Mutating a nanobody against a Sphingomonas diguanylate cyclase

Target, a diguanylate cyclase (possibly a single domain of it) from an unclassified Sphingomonas: MTIRQPRWAFHAVPSASASGLWECDLATEQLIWSDGVYDLFGLPRGVAIDRAATLAQYVPESRIAMECHRVAAIRDKTGFTVDAQIRVDGAVRWIRIAAHVECIDGAAVRLRGAKYDVTLERSLIAA

Starting binder, a 120-residue nanobody: EVQLVESGGGLVQAGGSLRLSCAASGFTFSSSNFYWYRQAPGKEREWVAAILSDGGTAYADSVKGRFTISRDNSKNTVYLQMNSLKPEDTAVYYCNVLIIGRGRPPSDYWGQGTQVTVSS

The two are predicted to dock like this:
Amino acid sequence: MTIRQPRWAFHAVPSASASGLWECDLATEQLIWSDGVYDLFGLPRGVAIDRAATLAQYVPESRIAMECHRVAAIRDKTGFTVDAQIRVDGAVRWIRIAAHVECIDGAAVRLRGAKYDVTLERSLIAA
Amino acid sequence: EVQLVESGGGLVQAGGSLRLSCAASGFTFSSSNFYWYRQAPGKEREWVAAILSDGGTAYADSVKGRFTISRDNSKNTVYLQMNSLKPEDTAVYYCNVLIIGRGRPPSDYWGQGTQVTVSS
């Protein structure tokens, strides 16, 4: 299966490939992660994922920004790209979250996208 | 039935203050994130402020330091305290919630809006 994303919905990833792919069912908010996203969040691969629990790993300002972008994208049936900080094993990691909204019969049903580790990129900018 | 009802708008002189209220019903208030948007004549609707269920807040740059969003879970009400108002703050202000995860597609709810007019 090929993941298709509008170019403007995702920032170009600077020389790094995606850590992993993800989906969110919008009726239940159930998440599906590839192994790379589990690794990015420091969770054992294949464990059940609760969206509320994963939101707790976000630094508060990043959680707010991500939720605002996500709401706008779902409302407009478009996509979003946002950089966010998460805490993994006591350390902060920068991730880039990219997603688009999948619609069936005009209704938003799913978010599908990729997550990237951009810690190195962000450390160079923040200097 | 989900309802959002704004109140507290009106005419105020520049430098003045207003407090907007948004009374919410028909869904679980305490677990929901709320947003204020505004729309000036001839302009697109723009985001103003957000408050998450955990109390976290965010503001548009144009209102930071002047506007404060808050919530009272016991009254199912969201507030927007607007201080140091400027003529460019003149707009219809809307309360908004996007409800996700109720076993159906995302549902976007808006209040009717309340007019804020700031005279110079």

Residues are numbered sequentially along each chain, without an antibody numbering scheme. The site combines a target helix, spanning Arg63 to Arg75, with a target loop around Leu26 and Ala27. The helix offers hydrophobic side chains (Ile64, Val71, Ile74) among charged ones (Arg63, Glu67, Arg75). The binder's CDR2 meets the first part of this stretch and CDR1 the middle, while CDR3 covers the far end and the loop.

Every structure here, and every gain, loss or unchanged result, comes from computation rather than measurement. Each mutant is built from and compared with the reference, the best design up to that point.

1. Thr57→Phe and Asp108→Gln alter a CDR2 residue that grazes target Ile64 and a CDR3 residue that forms a salt bridge with target Arg75. With both introduced, predicted affinity falls sharply. No reliable binding arrangement emerges, so any explanation is an inference from the reference: the lost charge, the added bulk or both could be responsible.

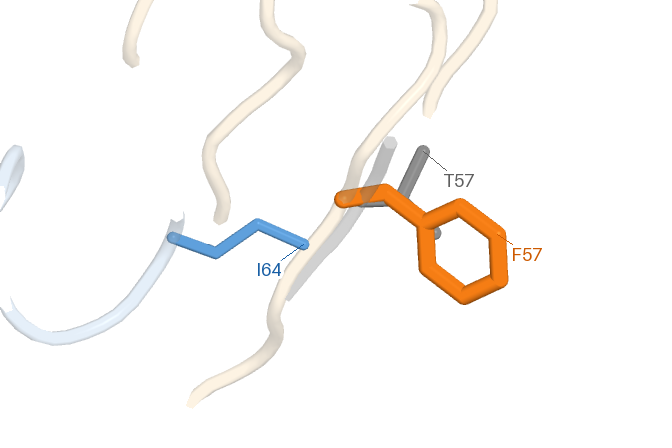
Thr57→Phe beside target Ile64, with the old side chain gray, the new one orange and target residues blue. Each close-up shows one of several predicted models, with close polar atoms joined by dashes; the text follows the consensus of the predictions, so the two can differ.

2. Asn96→Leu and Asp108→His replace CDR3 partners of target Arg75, a hydrogen bonder and the bridging carboxylate. For this mutant, computed binding strength shrinks greatly, and the complex is uncertain. Leucine's side chain cannot hydrogen-bond and histidine has no negative charge, so the arginine is probably left poorly paired.

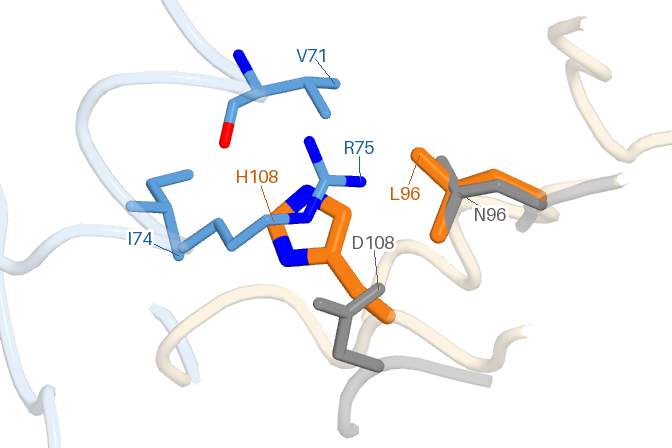
Asn96→Leu and Asp108→His near target Val71, Ile74 and Arg75.

3. Arg102→Tyr changes a CDR3 residue whose backbone hydrogen-bonds to that of target Ala27. Once it is made, the binder is expected to grip far more loosely than the reference. Its placement is unresolved, and a backbone bond alone does not explain why the side chain matters.

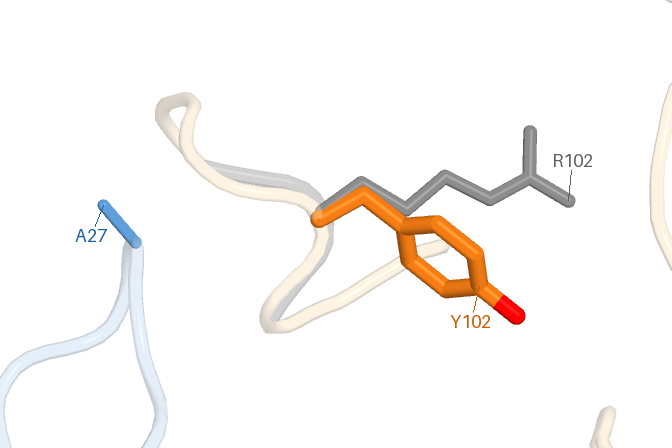
Arg102→Tyr beside target Ala27.

4. Gly101→Ser adds a side chain where CDR3 makes a main-chain hydrogen bond with target Leu26. With serine introduced, modelled affinity drops steeply, leaving no dependable structure. Glycine permits backbone angles that other residues resist, and the loop may need them here.

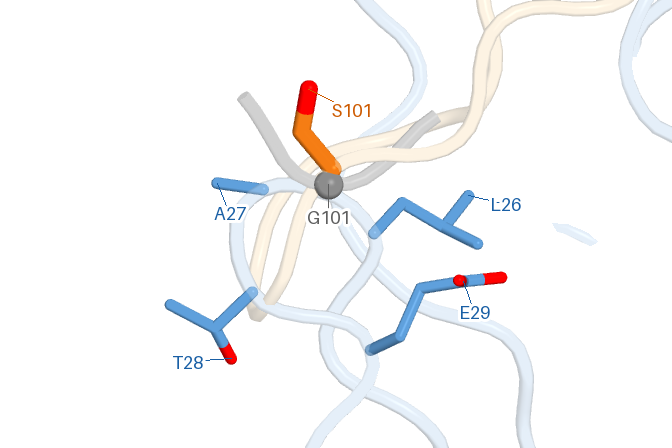
Gly101→Ser alongside target Leu26, Ala27, Thr28 and Glu29.

5. Ala58→Trp and Arg104→Met affect residues that lightly brush the target, the first at Ile64 and the second at Leu26 and Ala27. For this pair, predicted binding weakens greatly, and the new contacts cannot be assigned. Tryptophan may crowd the helix, though its effect cannot be separated from methionine's.

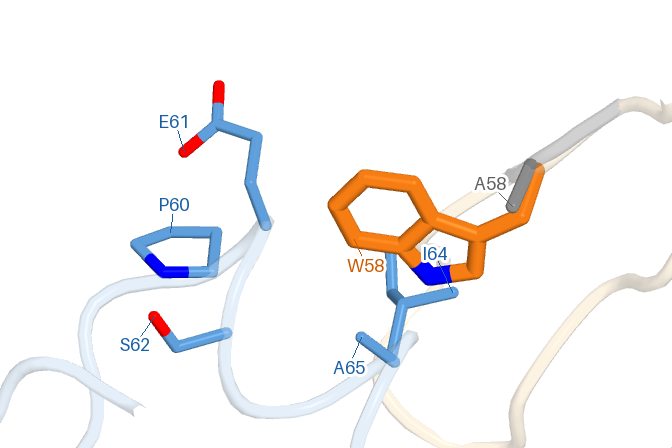
Ala58→Trp near target Pro60, Glu61, Ser62, Ile64 and Ala65.

6. Tyr35→Ala and Asp54→Asn replace a CDR1 ring resting on target Val71 and a CDR2 carboxylate paired with target Arg63. Once both are made, the binder is predicted to hold more loosely, with no settled orientation. Losing the packing, the salt bridge or both could account for this.

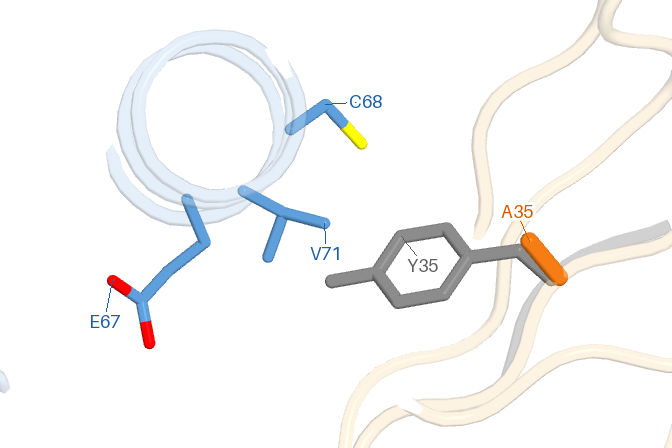
Tyr35→Ala facing target Glu67, Cys68 and Val71.

7. Leu98→Tyr changes the CDR3 residue lying against target Val71 and Ile74. With tyrosine introduced, computed affinity falls a long way. The binder cannot be placed with confidence, but a rigid ring with a polar tip plausibly fits this hydrophobic patch poorly.

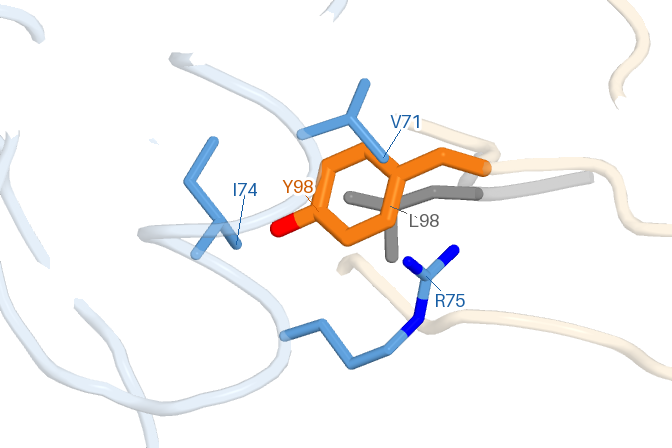
Leu98→Tyr facing target Val71, Ile74 and Arg75.

8. Gly103→Tyr and Pro106→Ser both lie in CDR3, where the glycine bonds to the backbone of target Ala27 and the proline nestles among target Leu26, Ile74 and Ala108. For this mutant, expected binding strength shrinks severely, and the geometry is unclear. Either mutation could disturb the loop's shape.

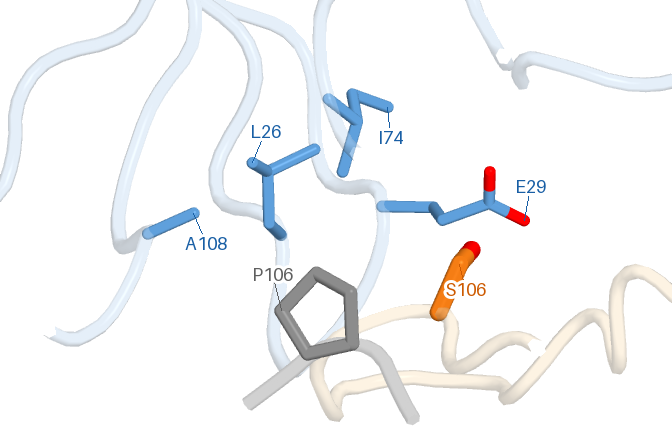
Pro106→Ser among target Leu26, Glu29, Ile74 and Ala108.

9. Pro106→Leu changes only that proline, with its contacts to target Leu26, Ile74 and Ala108. Once it is made, the modelled grip is much looser, and no trustworthy complex results. Since leucine is also hydrophobic, proline's compact shape or backbone restraint is probably what counts.

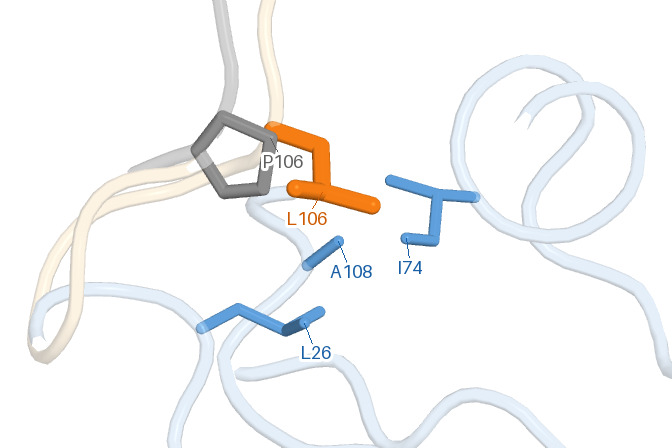
Pro106→Leu among target Leu26, Ile74 and Ala108.

10. Asn33→Lys alters a CDR1 residue in marginal contact with target Glu67. With lysine introduced, predicted affinity falls heavily, so the starting design remains the reference. A positive charge near glutamate looks attractive, and without a credible bound structure the loss goes unexplained.

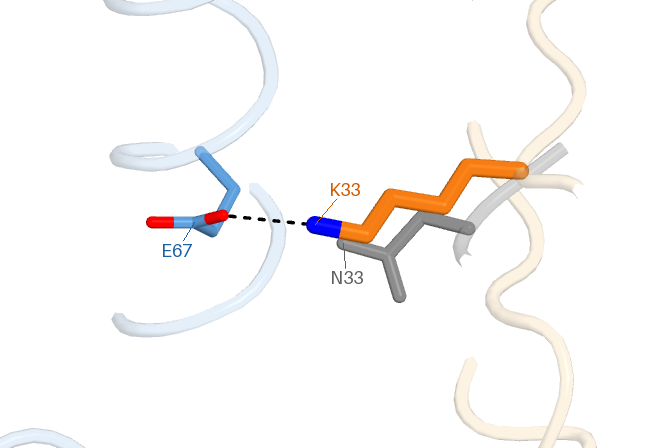
Asn33→Lys beside target Glu67.

11. Ser32→Asn and Arg102→Asn change a CDR1 residue with no lasting target contact and a backbone partner of target Ala27. For this mutant, computed binding strength grows, and it becomes the reference. Binder Asn32 still lacks a steady contact, and Asn102 keeps the backbone bond, so the contacts do not explain the gain. Asparagine may suit the CDR3 turn better than arginine or tyrosine, but neither mutation is tested alone.

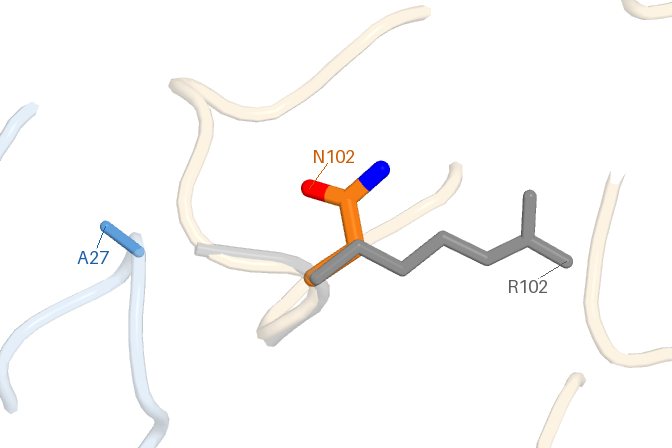
Arg102→Asn beside target Ala27.

12. Leu98→Met changes the side chain covering target Val71 and Ile74. Once it is made, the binder is expected to grip far more tightly, and the mutation is carried forward. Methionine keeps both contacts and also reaches target Arg75, while binder Leu52 gains contact with target Arg63. A flexible, unbranched chain probably follows the helix surface better than leucine or tyrosine does.

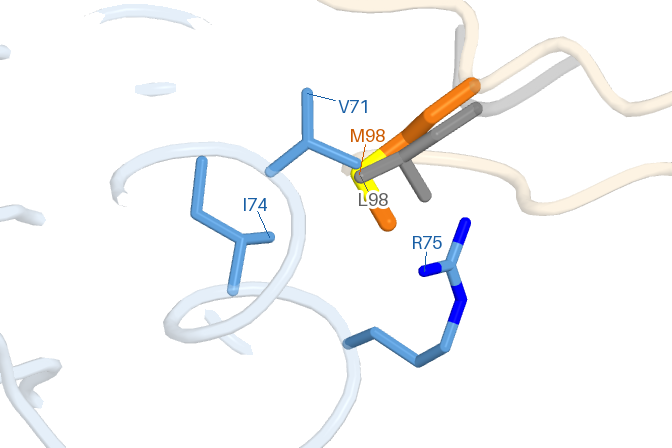
Leu98→Met facing target Val71, Ile74 and Arg75.

13. Asn32→Ser and Met98→Phe restore the original residue at a position without steady contacts and put a ring where methionine meets target Val71, Ile74 and Arg75. With both introduced, modelled affinity drops sharply, and neither is kept. Phenylalanine touches the same residues and serine stays unengaged, but binder Trp110 loses its contact with target Arg75. The ring may disrupt neighboring packing, consistent with the tyrosine result, although the reversion could contribute.

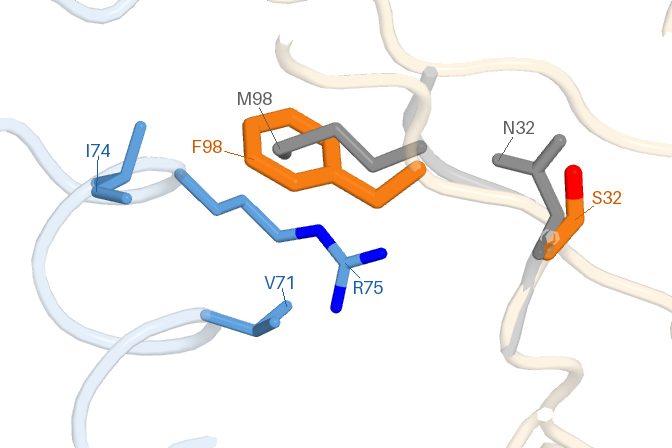
Met98→Phe and Asn32→Ser, shown with target Val71, Ile74 and Arg75.

14. Thr57→Ala and Ala58→Gly trim CDR2 beside target Ile64, which the threonine skims and the alanine now rests against. For this pair, predicted binding strengthens, giving a new reference. Both new residues only graze that isoleucine, while binder Tyr35 gains contact with target Cys68. Less bulk may let the binder settle better on the helix, though the credit cannot be divided.

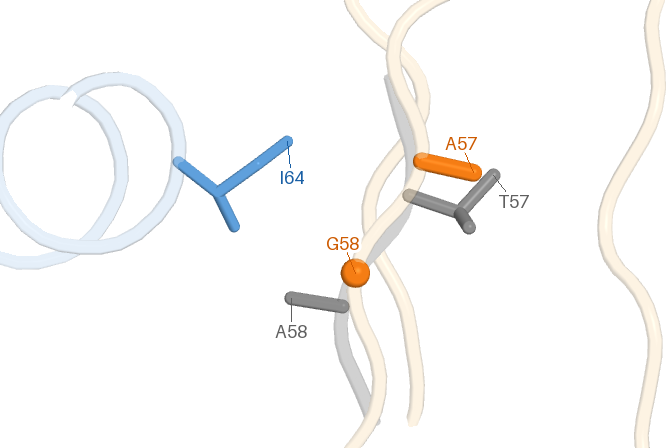
Thr57→Ala and Ala58→Gly beside target Ile64.

15. Tyr35→Lys and Gly56→Ile replace the ring on target Cys68 and Val71 and a CDR2 glycine that scarcely reaches target Ile64. Once both are made, the binder is expected to hold about as tightly as the reference, which stays in place. Lysine keeps the ring's partners and adds packing and a salt bridge with target Glu67, while isoleucine meets target Pro60, Arg63 and Ile64. Binder Asn33 and Trp47 also settle against target Glu67 and Ile64, respectively. The cost of stripping water from charged groups may offset these additions.

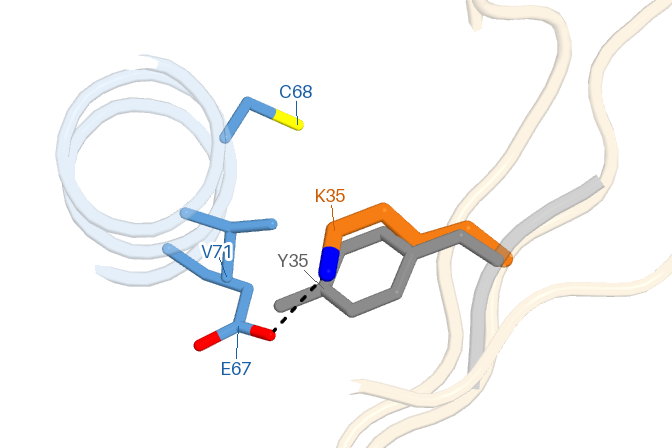
Tyr35→Lys facing target Glu67, Cys68 and Val71.

16. Gly56→Glu changes only that glycine at the fringe of target Ile64. With glutamate introduced, computed affinity holds roughly steady, and the reference is retained. The side chain lies against target Pro60 and Ile64 without forming a salt bridge to target Arg63. This position seems to tolerate bulk without profiting from it.

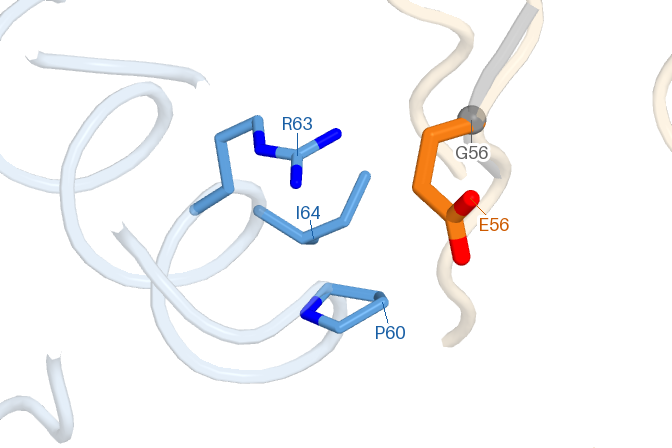
Gly56→Glu near target Pro60, Arg63 and Ile64.

The best design overall is mutant 14, carrying Ser32→Asn, Thr57→Ala, Ala58→Gly, Leu98→Met and Arg102→Asn. It is predicted to bind far better than the start, through a confidently modelled interface.

Final sequence: EVQLVESGGGLVQAGGSLRLSCAASGFTFSSNNFYWYRQAPGKEREWVAAILSDGGAGYADSVKGRFTISRDNSKNTVYLQMNSLKPEDTAVYYCNVMIIGNGRPPSDYWGQGTQVTVSS

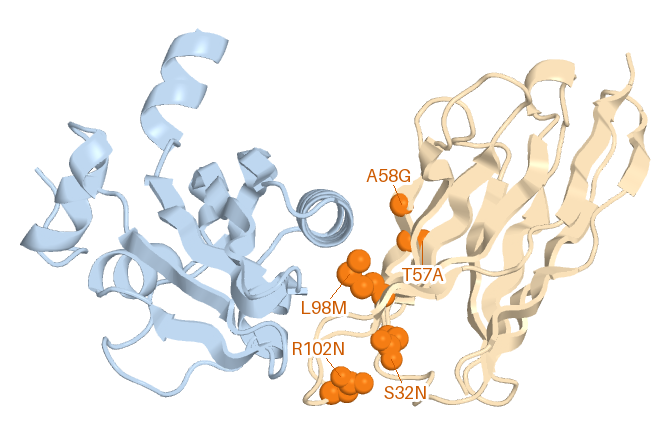
The whole final complex, with the target pale blue, the binder pale orange and side chains that differ from the start as orange spheres.

Against this target, the predictions favor a hydrophobic center flanked by polar partners. The clearest preference is for flexible methionine at binder position 98, against target Val71, Ile74 and Arg75, with compact Pro106 between the target's helix and loop. Binder Tyr37, Asn96 and Asp108 supply hydrogen bonds and a negative charge to target Arg75, while binder Asp54 pairs with target Arg63, although none of these is tested alone. Binder position 35 appears to need a side chain long enough to reach target Val71.

Along the target loop, the predictions favor backbone pairing through binder Gly101, Asn102 and Gly103. Beside target Ile64, they favor small residues at binder positions 57 and 58, while position 56 is permissive. They disfavor aromatic rings at binder position 98, tyrosine at 102, lysine at 33, serine at 101 and leucine at 106. On the less direct evidence of paired mutations, they also argue against adding bulk at 57, 58 or 103 and against removing the carboxylates that meet the target's arginines.